# Mutating a minibinder against an Alphaproteobacteria glyoxalase

The target was a glyoxalase from Alphaproteobacteria.

Target sequence: MLGTIDTIRLFVFDLKKSIPFYTDVLGNEPAFQDEDCAIFQSGTVKLMLERVLPDDADEEEMVGRFTGISFAVQDIRKAFAELQARKVQFDGRPEIQPWGGALAHFFDPDGNVLTLVQYPTPD

Starting binder: RRVTKEELDRLLDEFAAAHPGEFDSDDANAPNEAAQAFLEWLIAQGYEVTLPLAQLIKAYNIWEYERNR

Here is the predicted structure of the unmutated complex.
Amino acid sequence: MLGTIDTIRLFVFDLKKSIPFYTDVLGNEPAFQDEDCAIFQSGTVKLMLERVLPDDADEEEMVGRFTGISFAVQDIRKAFAELQARKVQFDGRPEIQPWGGALAHFFDPDGNVLTLVQYPTPD
Amino acid sequence: RRVTKEELDRLLDEFAAAHPGEFDSDDANAPNEAAQAFLEWLIAQGYEVTLPLAQLIKAYNIWEYERNR
């Protein structure tokens, strides 16, 4: 039997760039870091930044992906504007989805794609 | 003319030669700013760019790593 989701691993080339970025956009310092990884606590789930080598063909393929990681926000237009003011790059503006929510996608320093999600207000 | 992944190293060399020193910052946002500027430069040169921006950001990071190794 699987337990709960414990850790989401996110692969990066340079922790010296990635740690300040995620510290800023998450609003928290890593709970753990060494030369090879940094771990941020996000509720009950750990977000683990794991350093990989840009010149290793198998490892570099793990970087720059659409990660599927979504961060819930209460007001996506406000969150978008605040993150843009911090120089976070988005792949377009927030867009309403067929299911009634809104999404906006943004890039980390290595080209990993993350998502803001605003769920529709319950009826 | 459509940009291919095979051309990215050559095109990044040309972009860097046209923009000496403009993107040498250690700022966490520097690769993203450089990749956006590279995209805009490619469009200005008459290229059609269908590669996702994520791939340009990644390519810039690999290119920079190899040039500064």
């Amino acid at each position: 039997m699987l337990g709960t989701i414990d850790t989401i691993r996110l692969f990066v080339f340079d922790l010296k760039k990635s740690i300040p970025f995620y510290t800023d956009v998450l609003g928290n310092e890593p709970a753990f870091q060494d030369e090879d990884c940094a771990i941020f606590q996000s509720g009950t789930v750990k977000l683990m930044l794991e350093r990989v080598l840009p010149d290793d063909a198998d490892e570099e393929e793990m970087v720059g992906r659409f990660t599927g990681i979504s961060f819930a926000v209460q007001d996506i237009r406000k969150a978008f504007a605040e993150l843009q003011a911090r120089k976070v790059q988005f792949d377009g503006r927030p867009e309403i989805q067929p299911w009634g929510g809104a999404l906006a996608h943004f890039f980390d320093p290595d080209g990993n794609v993350l998502t803001l999600v605003q769920y529709p207000t319950p009826d | 003319r459509r940009v291919t992944k095979e051309e990215l190293d050559r095109l990044l060399d040309e972009f860097a030669a046209a923009h000496p020193g403009e993107f040498d910052s250690d700022d966490a946002n520097a690769p993203n700013e450089a990749a956006q500027a590279f995209l805009e430069w490619l469009i200005a040169q008459g290229y059609e760019v269908t590669l996702p921006l994520a791939q340009l950001i990644k390519a810039y990071n690999i290119w920079e790593y190899e040039r500064n190794r």

All structures and outcomes here were computed predictions, and none was measured in the lab.

## Candidate 1: I57S

I57, in the binder's third helix, rested against target F107, D110 and G111. The I57S variant was predicted to bind far more weakly than the parent sequence (the best design so far, here the starting one). It could not be placed reliably on the target. Serine is small and polar, so it probably could not fill the space isoleucine had occupied beside the aromatic ring.

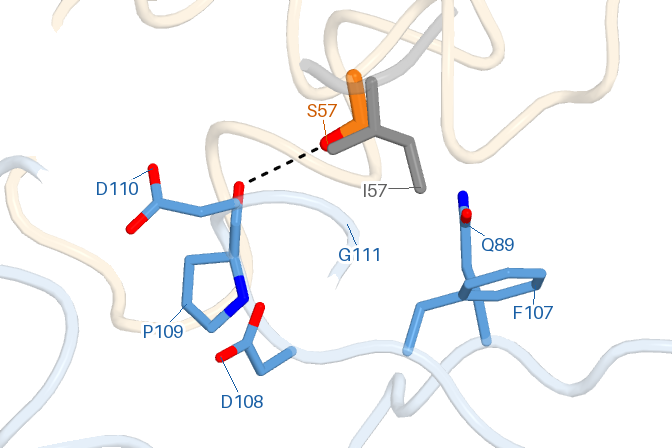
I57S near target F107, D110 and G111, with the old side chain in gray, the new one in orange and target residues in blue. Each close-up shows one of several predicted models, with close polar atoms joined by dashes; the discussion ignores those that don't recur across predictions.

## Candidate 2: D26N

D26, in a binder loop, only grazed target K17. Bearing D26N, the binder was expected to bind with essentially unchanged strength. N26 had no steady contact, although neighboring binder S25 gained a backbone hydrogen bond to K17. The negative charge apparently contributed little, and the mutation was not kept.

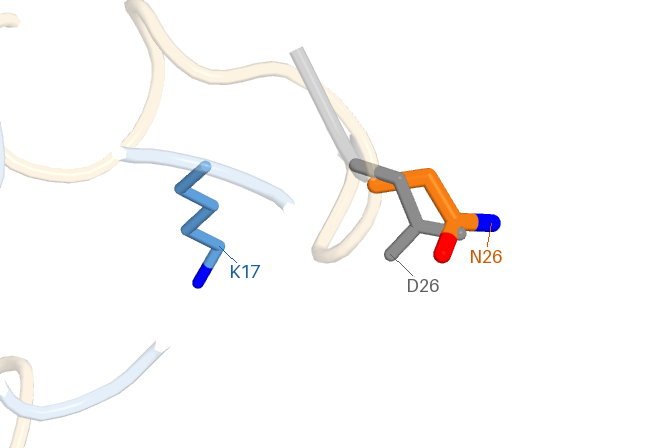
D26N shown with target K17.

## Candidate 3: A17E

A17, in the binder's first helix, had no lasting contact with the target. Carrying A17E, the design was probably no different a binder from the parent sequence. The glutamate did not engage the target either, which likely explained the indifference. Alanine stayed.

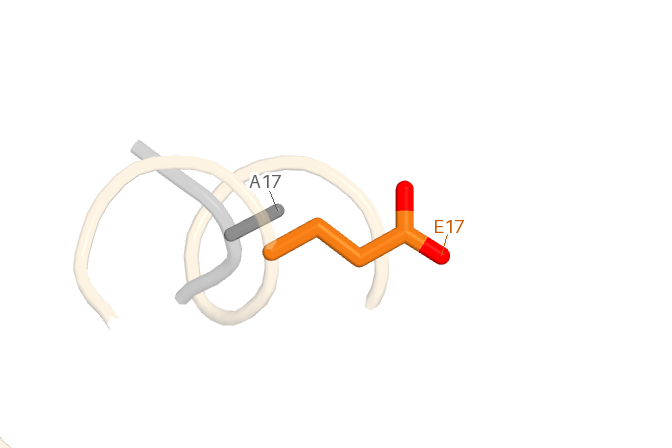
A17E, with no target residue close enough to be drawn.

## Candidate 4: N61H

Binder N61, in helix 3, touched target F13 and hydrogen-bonded to the backbone of target P109. With N61H in place, the modelled binder engaged the target far less readily. No dependable bound arrangement emerged. The histidine ring may have been too bulky for the space between F13 and the target loop containing P109.

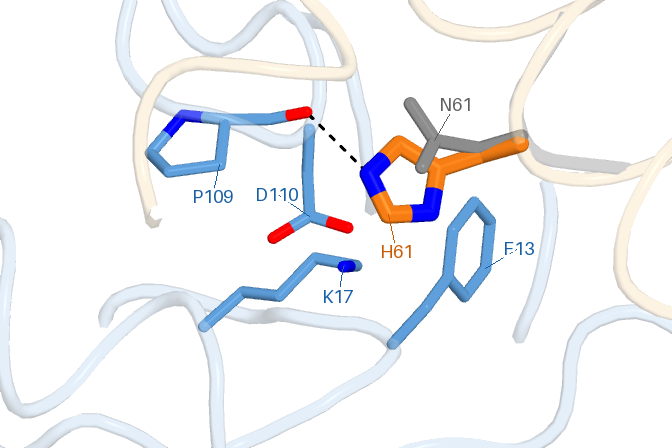
N61H beside target F13, K17, P109 and D110.

## Candidate 5: N29H/Y65F

In binder helix 2, N29 hydrogen-bonded to the backbone of target R86 and lay against K87. In helix 3, Y65 covered target P54 and D55. The predicted effect of N29H/Y65F was to reduce binding relative to the parent sequence. The binder's placement was too uncertain to read new contacts, and this candidate alone could not show which mutation was responsible. The pair was dropped.

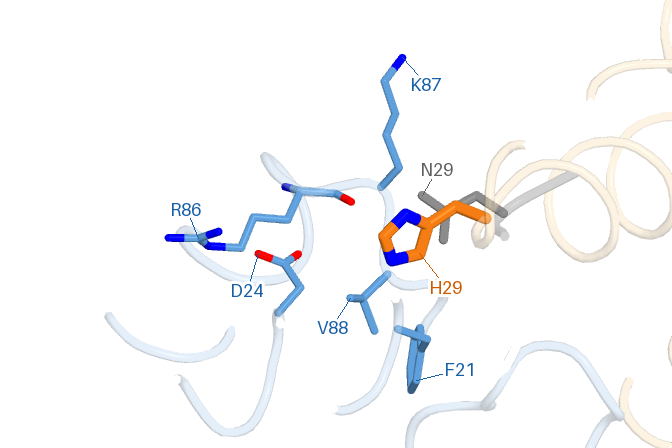
N29H with target F21, R86, K87 and V88.

## Candidate 6: N61V

Binder N61 still had its contact with target F13 and its hydrogen bond to the P109 backbone. The N61V variant was computed to bind more strongly than the parent sequence. Valine gave up the hydrogen bond and kept the F13 contact. Taken with the histidine result, this suggested that the site valued a compact, nonpolar neighbor for the phenyl ring more than a polar bond. N61V became part of the parent sequence.

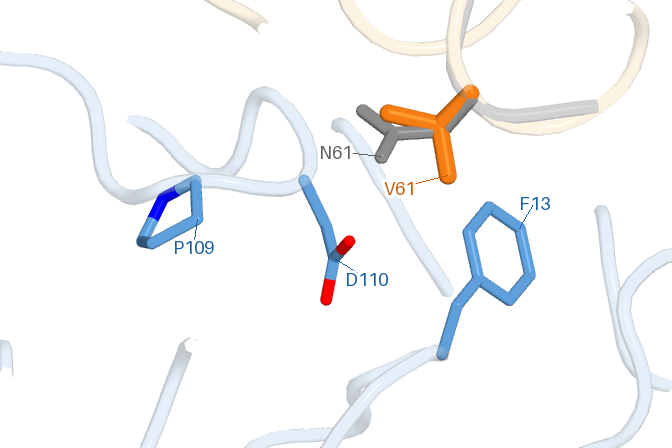
N61V next to target F13, P109 and D110.

## Candidate 7: N32T/Y65F

N32, in binder helix 2, leaned on target Q89 and hydrogen-bonded to the backbone of D108, while binder Y65 lay over target P54 and D55. Bearing N32T/Y65F, the binder was predicted to hold the target more strongly. T32 lost the hydrogen bond and only brushed target K87, Q89, F107, D108 and P109, while F65 kept the tyrosine's contacts. These contacts did not explain the gain, and neither mutation could be credited alone. Both were carried forward.

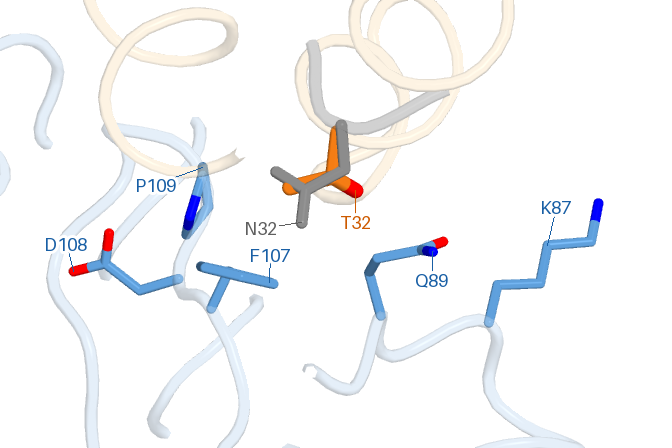
N32T among target K87, Q89, F107, D108 and P109.

## Candidate 8: N29H/A54V

Binder N29 met target K87 and the backbone of R86, and binder A54, in helix 3, sat against target F107. Carrying N29H/A54V, the design was probably a weaker binder than the parent sequence.

Yet its contacts looked richer. H29 touched target F21, K87 and V88 and hydrogen-bonded to the R86 and K87 backbones, while V54 met target G64, F107 and G111. Binder D27 and E33 formed salt bridges with K87, and binder T32 settled against Q89. Nothing in these contacts accounted for the decline. N29H had now appeared in two pairs predicted to be weaker, but valine might also have crowded position 54. Neither was kept.

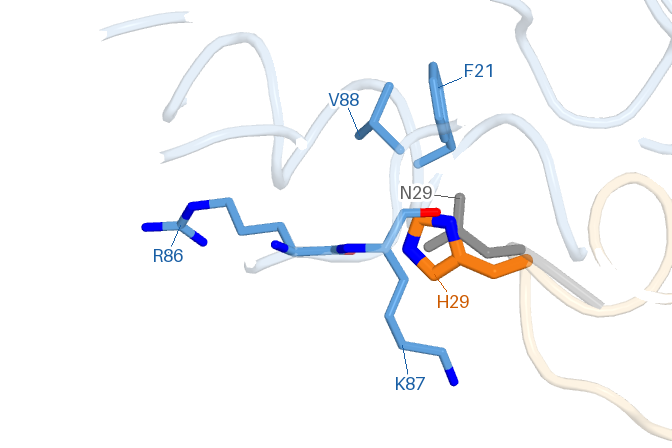
N29H alongside target F21, R86, K87 and V88.

## Candidate 9: A28Q

A28, in the loop before binder helix 2, touched target K17 and F21. With A28Q, the modelled binder engaged the target about as before. Glutamine kept those contacts and reached target P20, and binder T32 came to rest on Q89. The position seemed to have room for a longer side chain without rewarding it, so the parent sequence stood.

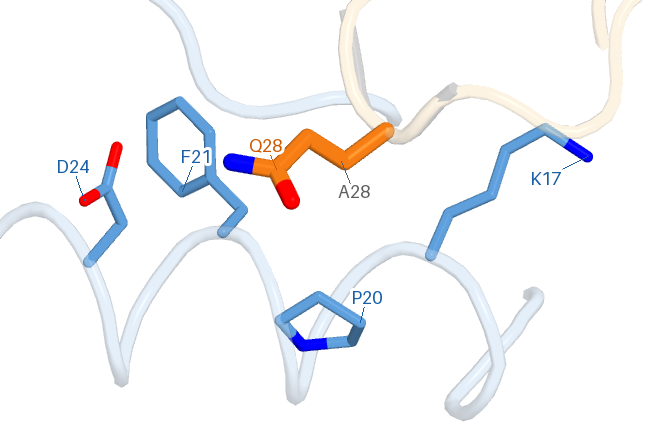
A28Q with target K17, P20, F21 and D24.

## Candidate 10: L53K

L53, in binder helix 3, lay against target Q89 and F107. The computed effect of L53K was to improve binding over the parent sequence. Lysine kept the F107 contact and hydrogen-bonded to Q89, while binder T32 gained a backbone hydrogen bond and closer contact with that same glutamine. Lysine plausibly suited this mixed surface because its hydrocarbon stem could lie on the ring while its amine served the polar neighbor. L53K joined the parent sequence.

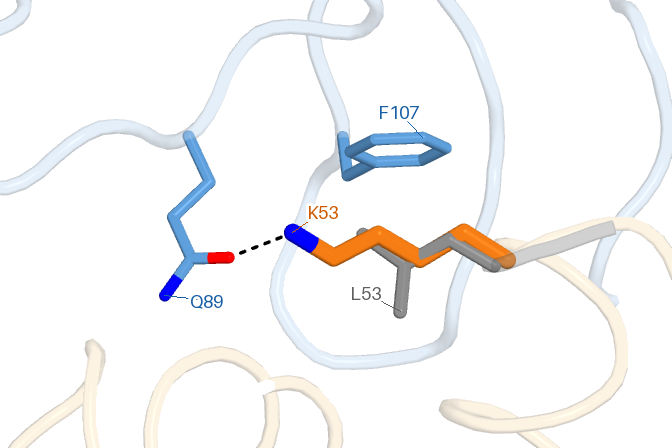
L53K beside target Q89 and F107.

## Candidate 11: P31D/F65Y

P31, in binder helix 2, touched target K17 and P109, and binder F65 covered target P54 and D55. The P31D/F65Y variant was expected to bind on par with the parent sequence. D31 traded the proline's contacts for a salt bridge with K17, and Y65 sat much as phenylalanine had. Binder T32 picked up target P109, while binder A28 lost K17. Gains and losses may have cancelled, and either ring seemed acceptable at position 65. The pair was not adopted.

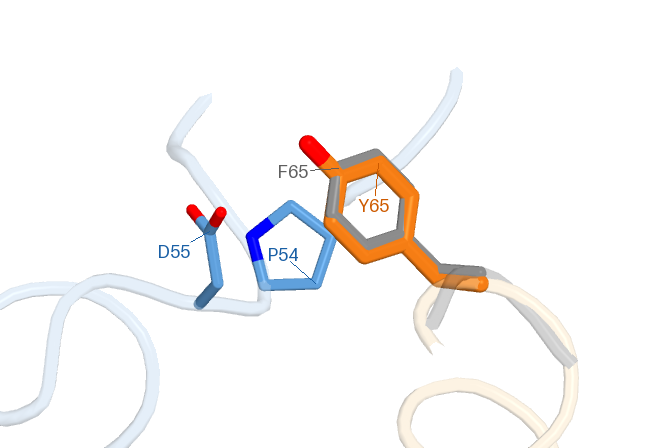
F65Y over target P54 and D55.

## Candidate 12: F65E

Binder F65 rested on P54 and D55, in a target loop. Bearing F65E, the binder was predicted to bind much less strongly. Glutamate made only glancing contact with target F13 and P54, and binder A28 lost touch with target K17. The mutation removed a flat ring of the kind that stacks well on proline and put a negative charge near D55, and either change could have hurt.

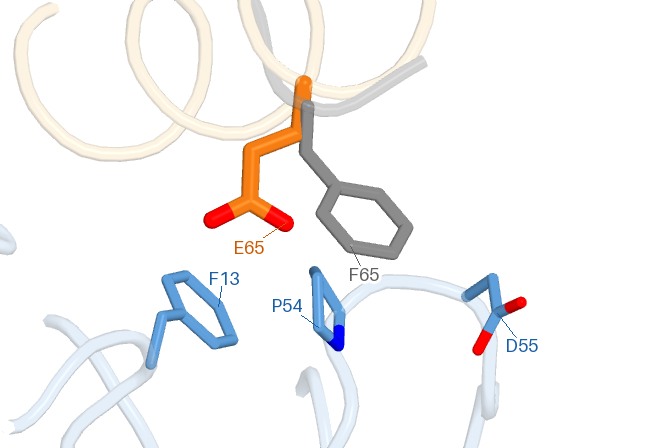
F65E near target F13, P54 and D55.

## Candidate 13: I57M

Binder I57 fitted against target F107, D110 and G111. Carrying I57M, the design was probably a far weaker binder than the parent sequence. Methionine kept F107 and G111 but lost D110, and neighboring binder K58 lost its hydrogen bond to the backbone of target E60. Since both serine and methionine fared badly, the site appeared to need isoleucine's branched shape as well as its hydrophobicity.

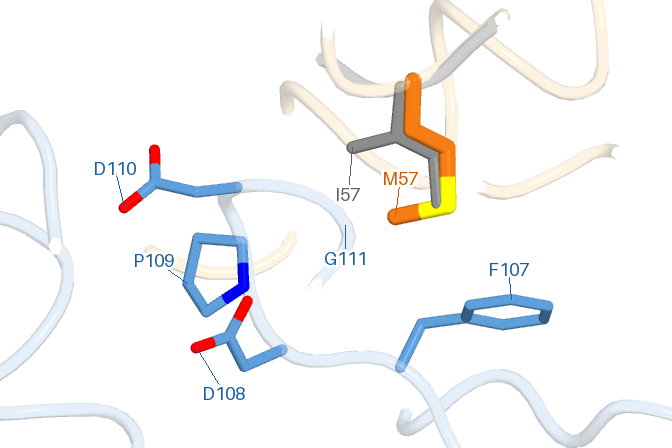
I57M against target F107, D110 and G111.

## Candidate 14: K58E

K58, in binder helix 3, touched target F13 and V63, hydrogen-bonded to the backbones of E60 and V63, and formed a salt bridge with E60. With K58E, the binder was predicted to engage the target far less readily. Its position on the target could no longer be settled. Glutamate cannot donate those hydrogen bonds from its side chain, and it would likely have been repelled by E60.

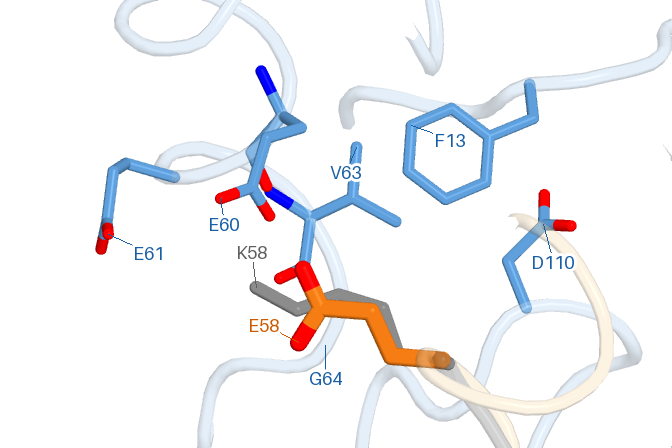
K58E laid onto the parent sequence's pose, with target F13, E60, E61, V63 and D110.

## Candidate 15: A54I

Binder A54 sat against target F107 and G111. The modelled effect of A54I was to reduce binding sharply relative to the parent sequence. No trustworthy complex was obtained. The helix probably approached the target too closely here to fit a large branched side chain. That reading also fitted the weaker prediction for the A54V pair, though it did not establish valine as the cause.

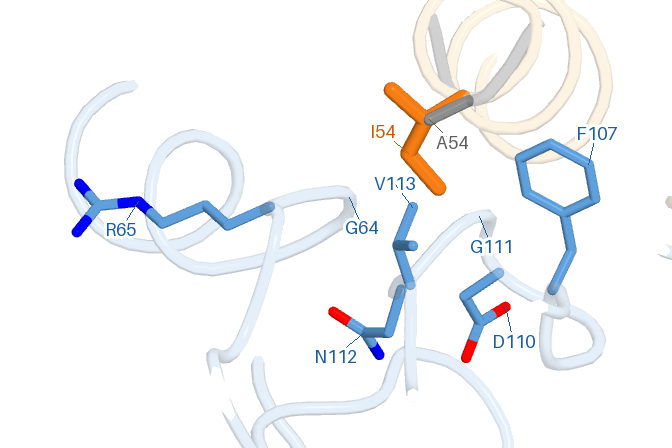
A54I laid onto the parent sequence's pose, with target G64, F107, G111 and V113.

## Candidate 16: K58M

Binder K58 combined nonpolar contact at target F13 and V63 with its salt bridge to E60 and its bonds to the target backbone. The K58M variant was computed to bind far more weakly than the parent sequence. It, too, lacked a well-defined placement. Methionine resembles lysine's stem but has no charged tip, so repulsion was not needed to explain the loss. The amine itself appeared essential.

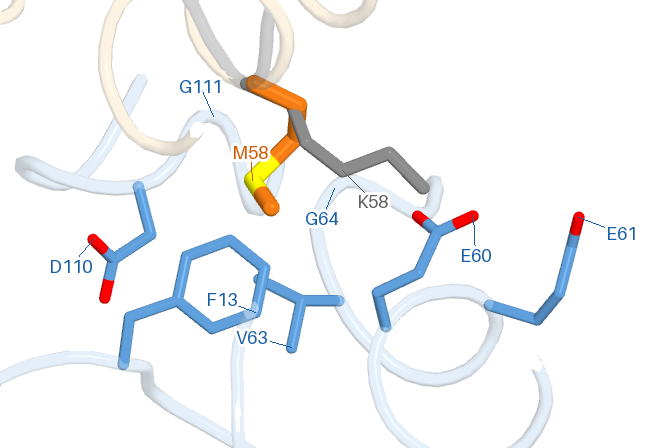
K58M laid onto the parent sequence's pose, with target F13, E60, V63 and G64.

## Candidate 17: A28E

Binder A28 lay against target K17 and F21. Bearing A28E, the binder was expected to bind with about the same strength. Like glutamine, glutamate touched target K17, P20 and F21, but it also came near the like charge of target D24. The position again seemed tolerant, and alanine was retained.

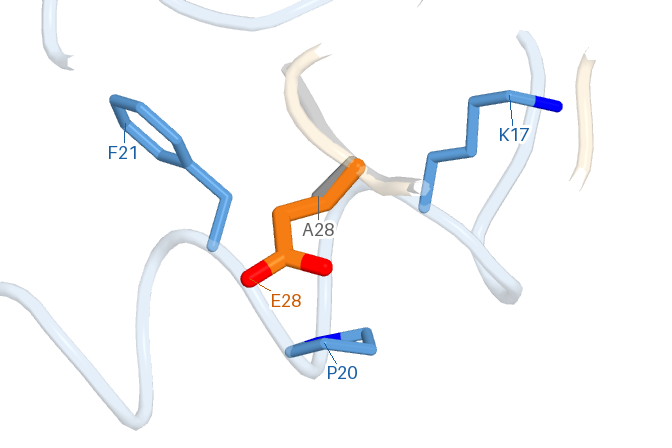
A28E with target K17, P20 and F21.

## The best design

The best design was candidate 10, which carried N32T/L53K/N61V/Y65F. It was predicted to bind far better than the starting binder, with a confidently modelled interface.

Final binder: RRVTKEELDRLLDEFAAAHPGEFDSDDANAPTEAAQAFLEWLIAQGYEVTLPKAQLIKAYVIWEFERNR

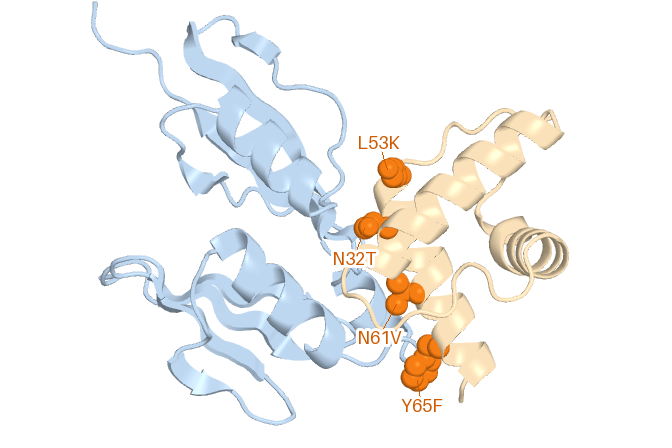
The final complex, with the target in pale blue, the binder in pale orange and the side chains that differ from the start as orange spheres.

## What this target wants from a binder

The predictions placed the most demanding positions on binder helix 3. They favored a small alanine at 54 and a branched isoleucine at 57 against target F107 and G111, and a lysine at 58 to meet target E60 and the nearby backbone. They also favored a compact nonpolar residue at 61 against target F13, a lysine at 53 spanning target F107 and Q89, and an aromatic ring at 65 over target P54 and D55. In the final model, binder I62 also touched target F13 and E60, and binder R69 formed a salt bridge with target D55, but neither was varied.

Binder helix 2 supplied the other side of the interface, with N29 at target R86 and K87, P31 at K17 and P109, and T32 at Q89. The evidence there was softer because those positions only changed in pairs. Binder positions 17, 26 and 28 accepted the mutations tried with little predicted effect.

The predictions argued against bulk at 54, serine or methionine at 57, loss of the amine at 58, histidine at 61 and glutamate at 65, and more tentatively against histidine at 29. Overall, they favored side chains whose shape and charge matched each site, and extra contacts alone were no sign of stronger predicted binding.